# An Antibody Against the Acidic Helix and Tail of a MIP18-Like Protein

A tyrosine, third from the end of the chain, marks the site studied here on a bacterial MIP18 family-like domain-containing protein. It lies in a short tail that follows an acidic helix.

Target sequence: MINTETVLKALEDVVDPELGYSVVELGLIYRVKVEGKRVEIDFTLTSFGCPLADLLTADIEAAVRSLHPAAEPVTTLVWDPPWGPERMNEEARLDLGYPV

Starting antibody Fv: VH: QVQLVQSGAEVKKPGSSVKVSCKASGGSIRSYQTHWVRQAPGQGLEWMGGILPIFGFADYNQRFKGRVTITADESTSTAYMELSSLRSEDTAVYYCARFEIRRGYPDSRDYWGQGTLVTVSS VL: DIVMTQTPLSLSVTPGQPASISCRSSQSVEFSPGNNYLHWYLQKPGQSPQLLIYFASNRASGVPDRFSGSGSGTDFTLKISRVEAEDVGVYYCMQILYDPLTFGQGTKLEIK

The two are predicted to dock like this:
Amino acid sequence: MINTETVLKALEDVVDPELGYSVVELGLIYRVKVEGKRVEIDFTLTSFGCPLADLLTADIEAAVRSLHPAAEPVTTLVWDPPWGPERMNEEARLDLGYPV
Amino acid sequence: QVQLVQSGAEVKKPGSSVKVSCKASGGSIRSYQTHWVRQAPGQGLEWMGGILPIFGFADYNQRFKGRVTITADESTSTAYMELSSLRSEDTAVYYCARFEIRRGYPDSRDYWGQGTLVTVSS
Amino acid sequence: DIVMTQTPLSLSVTPGQPASISCRSSQSVEFSPGNNYLHWYLQKPGQSPQLLIYFASNRASGVPDRFSGSGSGTDFTLKISRVEAEDVGVYYCMQILYDPLTFGQGTKLEIK
């Protein structure tokens, strides 16, 4: 079943290889919209010029396709609002050295 | 293996500034926390601030109220701490530390530089 | 600031005997169940600090199993099951949940 909850669950397996946390834990997923098998995902990066954009796009799309072979992921890299550490889940933020 | 090597001891006058360097050998500093901790003679440890260079900004102990600037240069694998408006109370050994500590990882460890004595006297 | 209070401030221990050091925080350093943001450090004479225990109960790489950490919330304990001569130094607890990060006052361990 493809819905927002199952998509976000699948994205927990998409890991930023430099930081070792998932795109969900890092707060990189800005929007998920599901219309049948079409899955729209807006995501961002922790800084401009990150070389990981293509890698993360591919991994996000693979995670969505893992939910159903006919799933149609549509990913968009967005920069507004700018990412900041406050977007991380609190445990990832603390683990990366930014206390409350 | 990572080794942190700090710049040498300094003697400073009150009101001046000091900039201590911390060079990491054997690896990139980009995705690891570097923290600065000081220890006045015969005293305990005091956290000054830290930086995760991939994010590009530092977090500071507000006790220092803008007197501390922490930066990193990834191209030289070197972190810096600058303390301005020095007072005699700033006489201490200044340590840099790299935390490789992660929940659930059995190989968690840290690395500390050798310390840099800064003496502030008139 | 979160105050970390260690007791005792000084220990004198016969080799082979156990030692126990307490650390109390002024607020809980447990953020989610089982996750206590508390580390233990040892500073041996003339050396930089070194990590012993992370997240209250996990031994750092290379730390002997005679060292153990326990506790949660506001009350934490470091135990050494059999003190050896190389264990002399000052032990610090450190909380890493709240800004600023803070250390306890230190506990000096000496051999009788």
């Amino acid at each position: 079943m493809i819905n927002t909850e199952t998509v976000l669950k699948a994205l927990e397996d998409v890991v930023d290889p430099e930081l070792g946390y998932s795109v969900v834990e890092l707060g990189l997923i800005y929007r998920v919209k599901v219309e049948g098998k079409r899955v729209e995902i807006d995501f961002t990066l922790t800084s401009f010029g990150c070389p990981l954009a293509d890698l993360l796009t591919a991994d996000i799309e693979a995670a969505v396709r893992s939910l159903h072979p006919a799933a149609e992921p549509v990913t968009t890299l967005v920069w507004d609002p700018p990412w900041g550490p406050e977007r991380m889940n609190e445990e990832a933020r603390l683990d990366l050295g930014y206390p409350v | 293996q990572v080794q942190l090597v700090q710049s040498g001891a300094e003697v400073k006058k009150p009101g001046s500034s000091v900039k201590v360097s911390c060079k990491a050998s054997g690896g990139s500093i980009r995705s690891y926390q570097t923290h600065w901790v000081r220890q006045a003679p015969g005293q305990g440890l005091e956290w000054m601030g830290g930086i995760l260079p991939i994010f590009g900004f530092a977090d500071y102990n507000q006790r220092f109220k803008g007197r501390v600037t922490i930066t990193a240069d990834e191209s030289t694998s070197t972190a810096y701490m600058e303390l301005s408006s020095l007072r005699s109370e700033d006489t201490a050994v200044y340590y840099c530390a790299r935390f490789e500590i992660r929940r659930g990882y059995p190989d968690s460890r840290d690395y500390w530089g050798q310390g840099t004595l800064v003496t502030v006297s008139s | 600031d979160i105050v970390m209070t260690q007791t005792p401030l000084s220990l004198s221990v016969t080799p082979g005997q156990p030692a126990s050091i307490s650390c109390r925080s002024s607020q809980s350093v447990e953020f989610s169940p089982g996750n206590n943001y508390l580390h233990w450090y040892l500073q041996k004479p003339g050396q930089s600090p070194q990590l012993l225990i992370y997240f209250a109960s996990n031994r750092a790489s290379g730390v002997p199993d005679r060292f153990s950490g326990s506790g949660s919330g506001t009350d934490f304990t470091l135990k050494i099951s059999r003190v050896e001569a190389e264990d002399v130094g000052v032990y610090y607890c450190m909380q890493i949940l709240y800004d600023p990060l803070t250390f306890g006052q230190g506990t000096k361990l000496e051999i009788k």

All structures and binding effects were computed, and none was measured experimentally. Each round altered the running best, initially the starting Fv. Residues are numbered sequentially along each chain.

## The rim of the interface

Round 1 combined heavy-chain S31→R in CDR-H1 with heavy-chain R103→Y in CDR-H3. The serine had rested against target E18, and the arginine had formed a salt bridge with target D95. For this variant, binding was expected to be weaker than the running best's. No reliable bound structure emerged. Losing a positive charge beside an acidic helix was a plausible cost, but the two changes could not be separated.

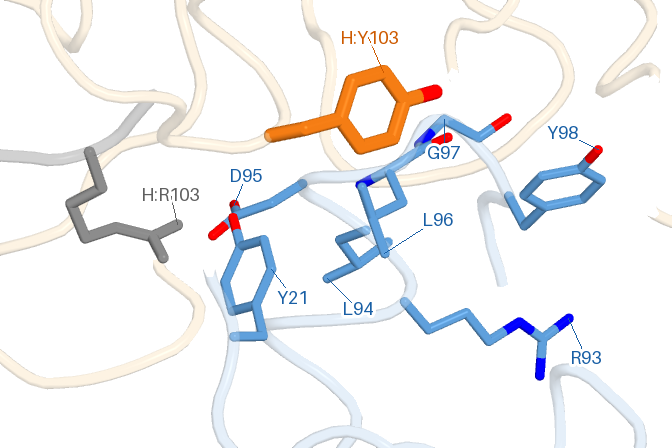
Heavy-chain R103→Y, laid onto the earlier design's pose, with the old side chain in gray, the new in orange, and target residues including Y21, L94 and D95 in blue. Each close-up shows one of several predicted models, with close polar atoms joined by dashes; the description keeps to bonds found in a majority of the models.

Round 2 made light-chain Y98→F in CDR-L3, where the tyrosine had touched target V100. The change left the predicted hold on the target as it was, and was not kept. Phenylalanine made the same contact, suggesting that the hydroxyl was dispensable. Elsewhere, heavy-chain R103 gained a salt bridge with target E91.

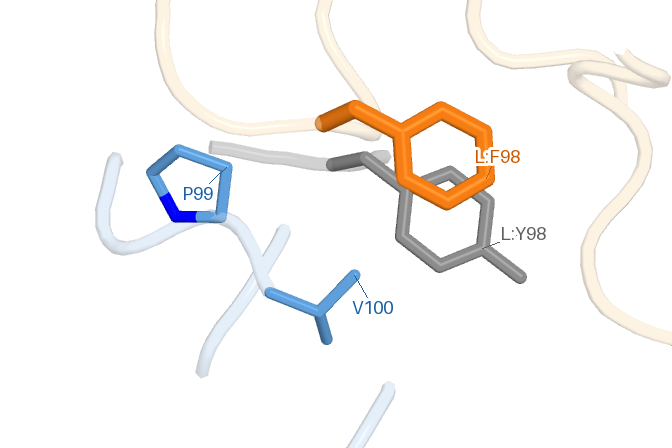
Light-chain Y98→F beside target P99 and V100.

Round 3 introduced light-chain F55→S in CDR-L2, removing a ring that had only grazed target D95. When this was modeled, the stability of the complex was essentially unaffected, and the running best stood. The variant could not be placed with confidence, but so marginal a contact had probably contributed little.

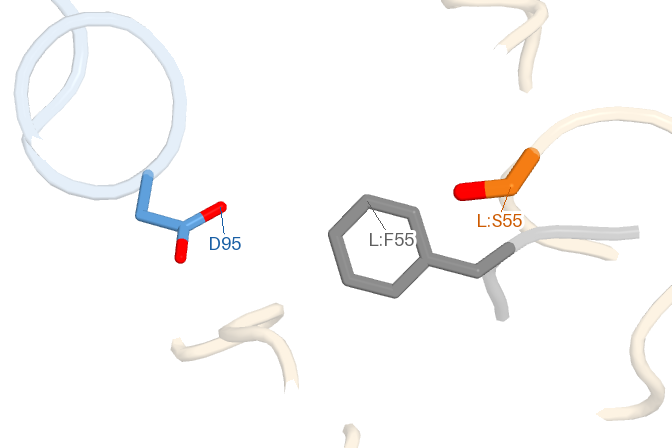
Light-chain F55→S near target D95.

Round 4 made light-chain Y37→P in CDR-L1, where the tyrosine had leaned on target L94. Predicted binding went down against the running best. Without a dependable structure the cause stayed uncertain, although proline, which restricts the backbone and lacks an amide hydrogen, may have distorted the loop.

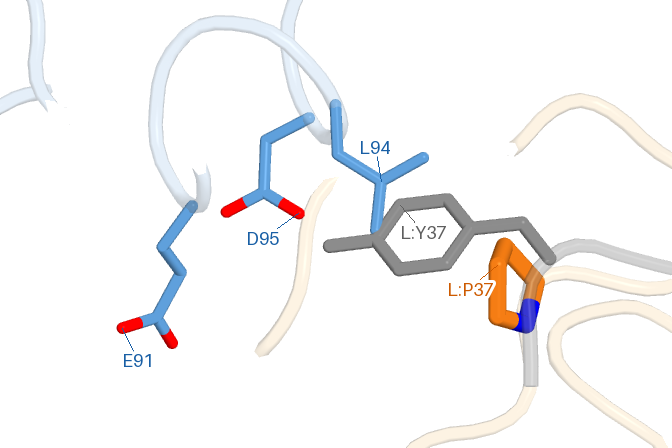
Light-chain Y37→P with target E91, L94 and D95.

## The heavy-chain loops and the acidic surface

Round 5 tested heavy-chain R103→Q, replacing the arginine paired with target D95. This variant was expected to bind more weakly than the running best, and its position on the target was unresolved. Glutamine is long and polar but neutral, so the result suggested that the charge mattered.

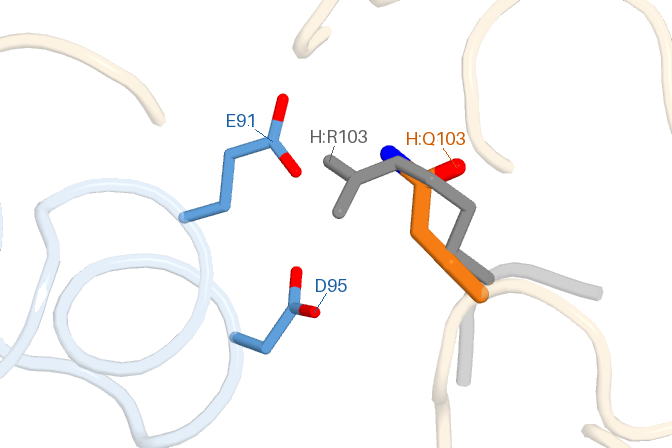
Heavy-chain R103→Q near target E91 and D95.

Round 6 made heavy-chain I51→W in CDR-H2, at a residue with no persistent target contact. The change left the predicted hold looser than the running best's. No trustworthy pose was available to explain this, though the bulky indole may have disturbed the packing that supported the loop.

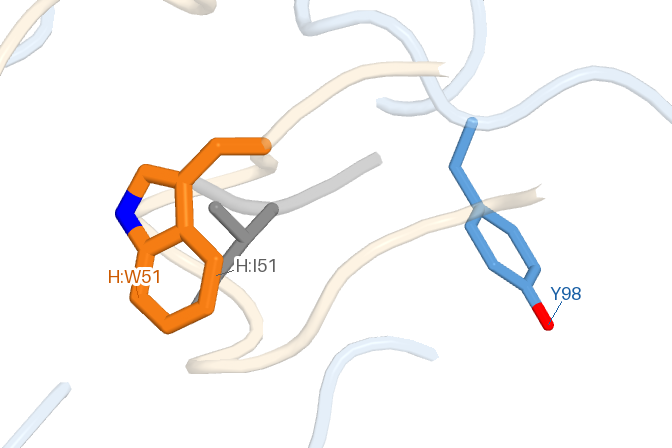
Heavy-chain I51→W with target Y98.

Round 7 introduced heavy-chain G104→R in CDR-H3, where glycine had made no lasting contact with the target. When this was modeled, the complex was greatly stabilized, and the variant became the running best. The arginine formed salt bridges with target E25 and E91, lay against target Y21 and hydrogen-bonded to the backbone of target G20, while its own backbone bonded to target D95.

Its heavy-chain neighbors also gained contacts, R102 and R103 with target D95 and Y105 with target G20. Meanwhile, light-chain S32 and N35 lost their hydrogen bonds to target E91, and light-chain F31 left target L94. A long cation linking acids from separate helices apparently outweighed those losses.

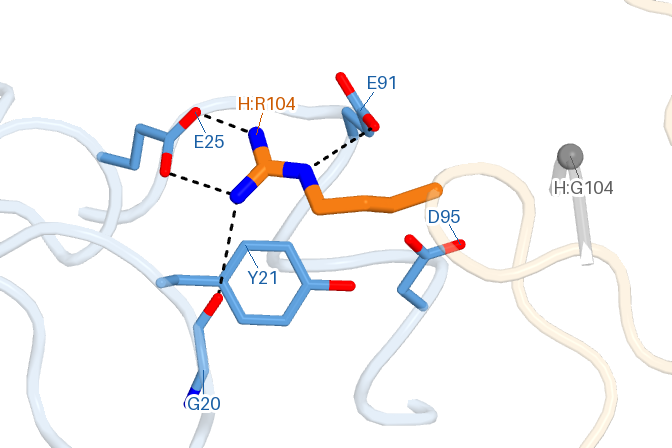
Heavy-chain G104→R among target G20, Y21, E25, E91 and D95, with the earlier binder laid onto the variant's pose.

Round 8 paired heavy-chain S31→T with light-chain F31→V in CDR-L1. By then the serine only brushed target E18, and the phenylalanine rested on target E90. Predicted binding went up against the running best, and both changes were carried forward. Threonine settled against target E18, valine kept the contact with target E90, and light-chain L97 and Y98 gained packing with target V100, although CDR-H2 lost contacts with target Y98. Threonine's extra methyl group may have improved the fit, but neither change could be credited alone.

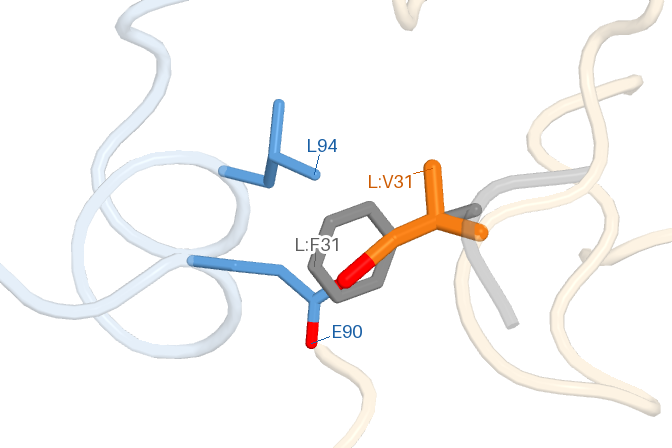
Light-chain F31→V beside target E90 and L94.

Round 9 reversed a charge in CDR-H3 with heavy-chain R102→E. The arginine had lain against target D95 and hydrogen-bonded to its backbone. For this variant, binding was expected to be far weaker than the running best's. The glutamate sat close to that same aspartate, and heavy-chain R104 lost its salt bridges with target E25 and E91. Repulsion between the carboxylates probably unsettled the loop.

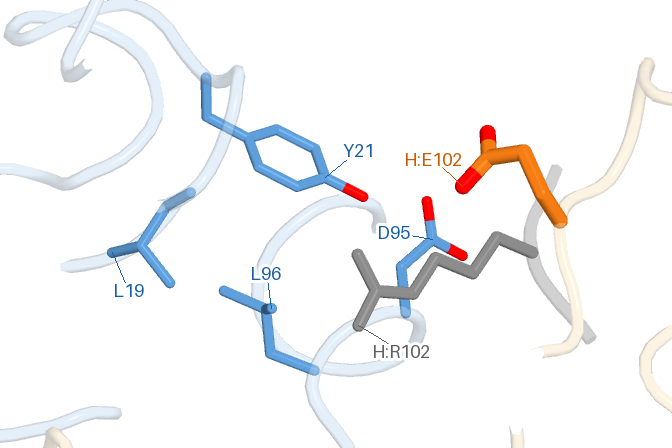
Heavy-chain R102→E with target L19, Y21, D95 and L96.

Round 10 made heavy-chain T31→F, enlarging a residue that touched target E18. The change left the predicted hold much looser than the running best's. Phenylalanine still reached that glutamate, but heavy-chain R30 lost its salt bridge to it and heavy-chain I54 lost contact with it. The rigid ring seemed to crowd out its neighbors.

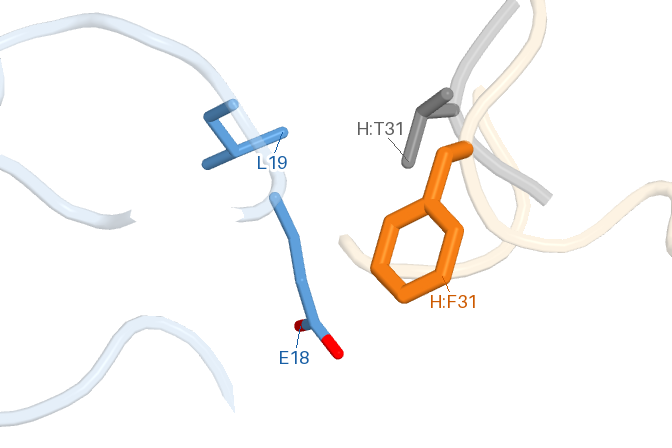
Heavy-chain T31→F beside target E18 and L19.

Round 11 combined heavy-chain R104→V with light-chain Y98→W. The arginine had engaged target Y21, E25, E91 and D95, and the tyrosine had touched target V100. When the pair was modeled, the complex was strongly destabilized. Tryptophan preserved the contact with target V100, whereas valine found no stable partner. Loss of the arginine's reach and charge was the likelier cause, though it was not isolated.

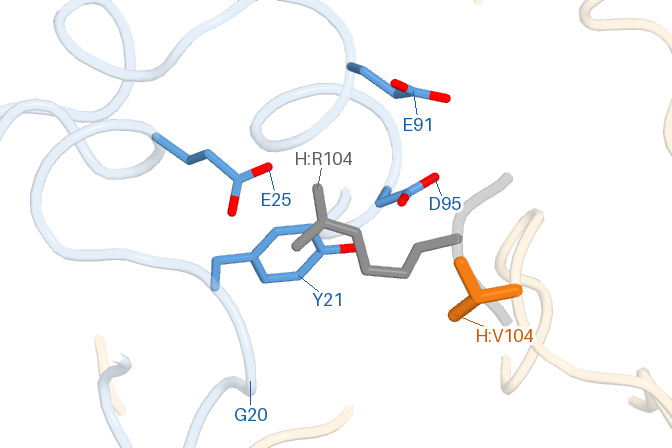
Heavy-chain R104→V with target Y21, E25, E91 and D95.

Round 12 made heavy-chain Y105→H in CDR-H3, where tyrosine had hydrogen-bonded to the backbone of target G20. Predicted binding was flat against the running best, which was retained. Histidine made no consistent contact, while CDR-H2 gained backbone hydrogen bonds to target S47 and Y98. The original bond was perhaps worth little, or these gains offset it.

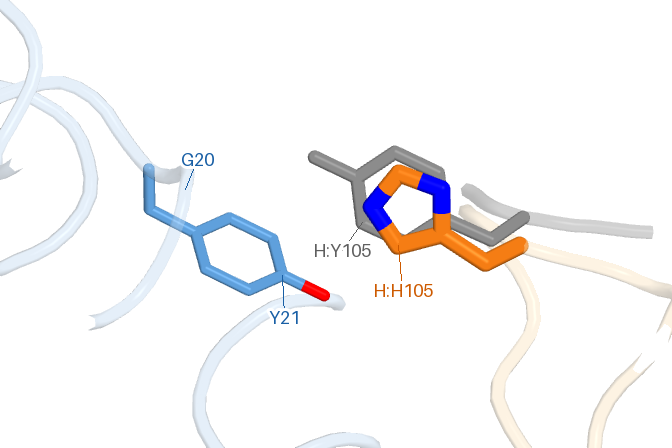
Heavy-chain Y105→H near target G20 and Y21.

Round 13 tested heavy-chain R103→G. The arginine by then formed a salt bridge with target E90, lay along target E91 and bonded through its backbone to target D95. This variant was expected to bind far more weakly than the running best. Of those contacts, only the backbone bond survived. The charged side chain therefore seemed important, and glycine may also have made the loop too flexible.

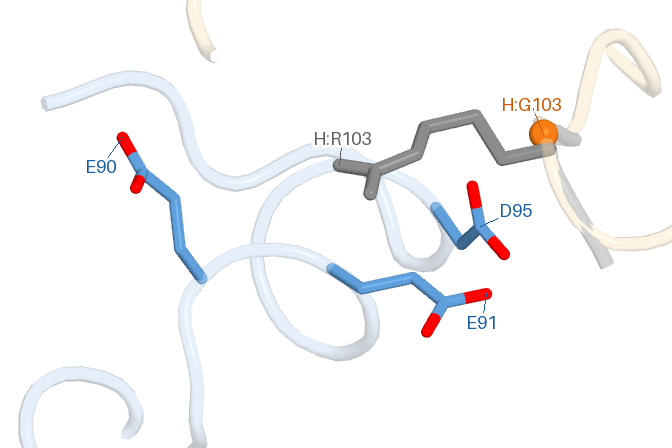
Heavy-chain R103→G with target E90, E91 and D95.

Round 14 made heavy-chain T31→L, again at the residue resting on target E18. The change left the predicted hold about as it was, and threonine stayed. Leucine maintained the contact without costing heavy-chain R30 its salt bridge. An aliphatic side chain could presumably adapt where the phenyl ring could not.

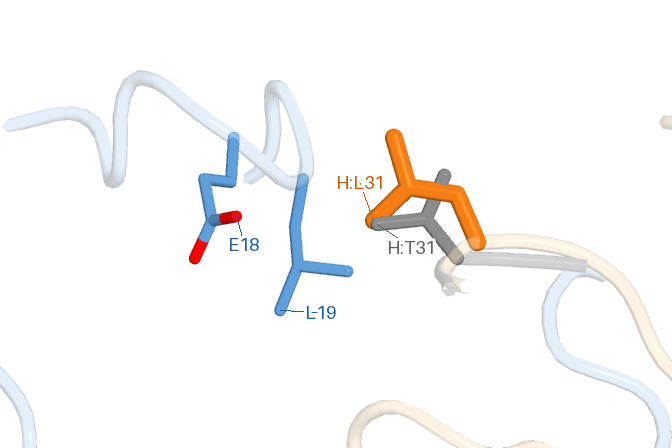
Heavy-chain T31→L beside target E18 and L19.

## The hydrophobic patch and the tail

Round 15 joined heavy-chain F55→G in CDR-H2 with heavy-chain Y105→R. The phenylalanine had nestled among target L19, T46, W83, M88 and Y98, and the tyrosine had bonded to the backbone of target G20. When these changes were modeled, the complex was severely destabilized, and no credible pose remained. Since heavy-chain position 105 had tolerated histidine, suspicion fell on the vacated hydrophobic patch, although the new arginine may have contributed.

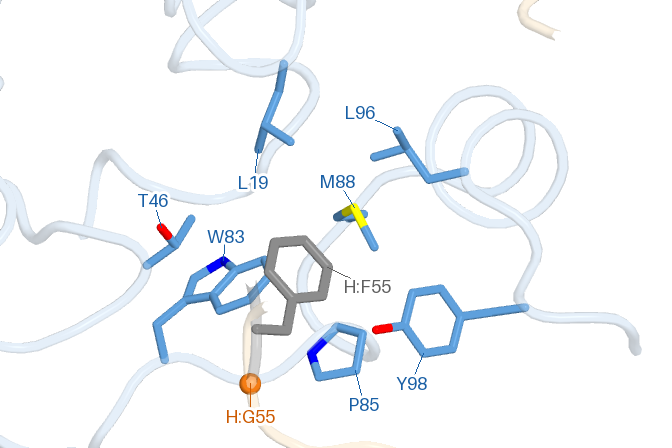
Heavy-chain F55→G among target L19, T46, W83, M88 and Y98.

Round 16 introduced heavy-chain Q33→K in CDR-H1. Glutamine had touched target G97 and hydrogen-bonded to its backbone. Predicted binding went up, making this variant the running best. Lysine kept those interactions and also lay against target Y98. Heavy-chain I54 gained a backbone hydrogen bond to target S47, while heavy-chain F55 lost touch with target L19. Lysine's methylene chain probably suited the aromatic ring, and its charge may have complemented the acidic target.

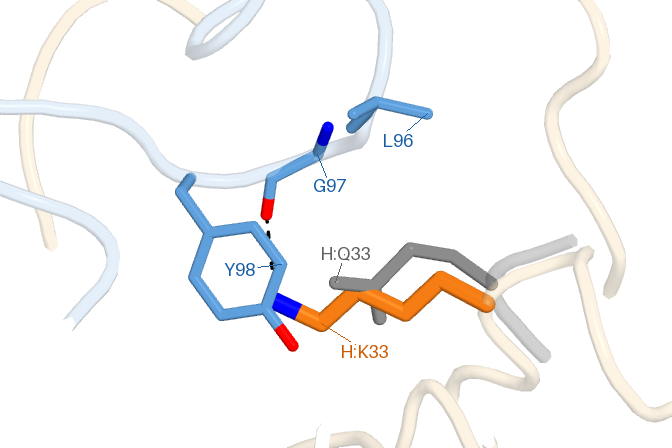
Heavy-chain Q33→K beside target L96, G97 and Y98.

Round 17 made light-chain Y37→A, removing the ring that rested on target L94. Binding was expected to be on par with the running best's, and the change was not adopted. Alanine scarcely reached the leucine, and contacts with target D95 shifted from heavy-chain R102 and R104 toward heavy-chain R103. The ring appeared dispensable in this background, consistent with proline's earlier penalty arising in the backbone.

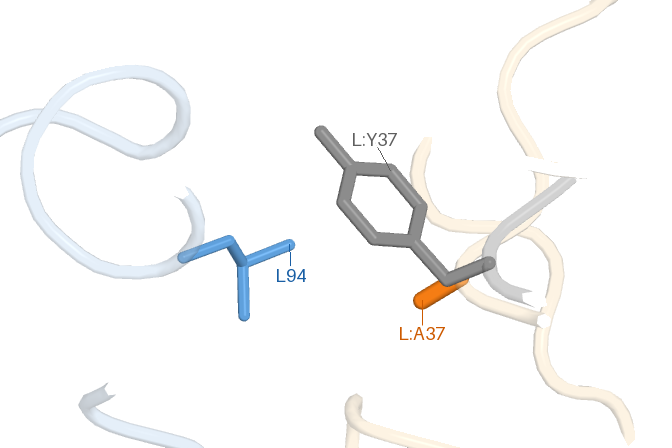
Light-chain Y37→A near target L94.

Round 18 combined heavy-chain K33→V with light-chain D99→T in CDR-L3. Lysine had engaged target G97 and Y98, while aspartate had touched target P99 and paired backbones with target V100. The changes left the predicted hold much looser than the running best's. Valine still touched target G97 but lost the hydrogen bond and the contact with target Y98. Threonine kept the backbone pairing but no longer met target P99. Either change could have weakened the grip on the tail.

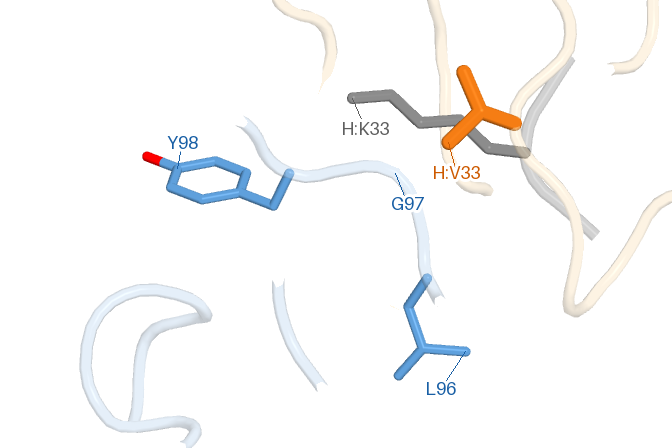
Heavy-chain K33→V beside target L96, G97 and Y98.

## The interface as a whole

The best design overall came from round 16 and was predicted to bind far better than the start. It carried heavy-chain S31→T, Q33→K and G104→R, together with light-chain F31→V, and its interface was modeled with confidence.

Its sequence: VH: QVQLVQSGAEVKKPGSSVKVSCKASGGSIRTYKTHWVRQAPGQGLEWMGGILPIFGFADYNQRFKGRVTITADESTSTAYMELSSLRSEDTAVYYCARFEIRRRYPDSRDYWGQGTLVTVSS VL: DIVMTQTPLSLSVTPGQPASISCRSSQSVEVSPGNNYLHWYLQKPGQSPQLLIYFASNRASGVPDRFSGSGSGTDFTLKISRVEAEDVGVYYCMQILYDPLTFGQGTKLEIK

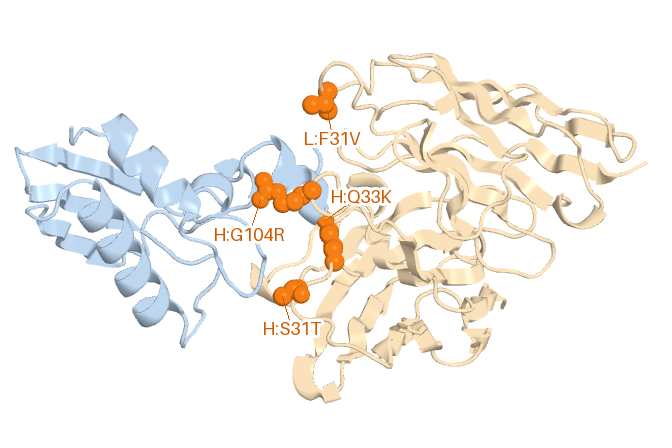
The whole final complex, with the target in pale blue, the binder in pale orange, and side chains that differ from the start as orange spheres.

Above all, the predictions favored long, positive side chains in CDR-H3: heavy-chain R102 against target D95, heavy-chain R103 paired with target E90, and heavy-chain R104 spanning target E25 and E91. Along the tail they favored lysine at heavy-chain 33, reaching target G97 and Y98, while light-chain L97 and D99 held target V100 through the backbone. Heavy-chain 31 suited threonine or leucine, either of which left heavy-chain R30 paired with target E18. Heavy-chain 55 appeared to need a large hydrophobic group against target W83, M88 and Y98, though that evidence came from a paired change.

The predictions disfavored acidic or neutral replacements for the CDR-H3 arginines, phenylalanine at heavy-chain 31, tryptophan at heavy-chain 51 and proline at light-chain 37. They pointed to a binder that met the target's acids with positive charge, covered its hydrophobic patch and followed its tail with hydrogen bonds.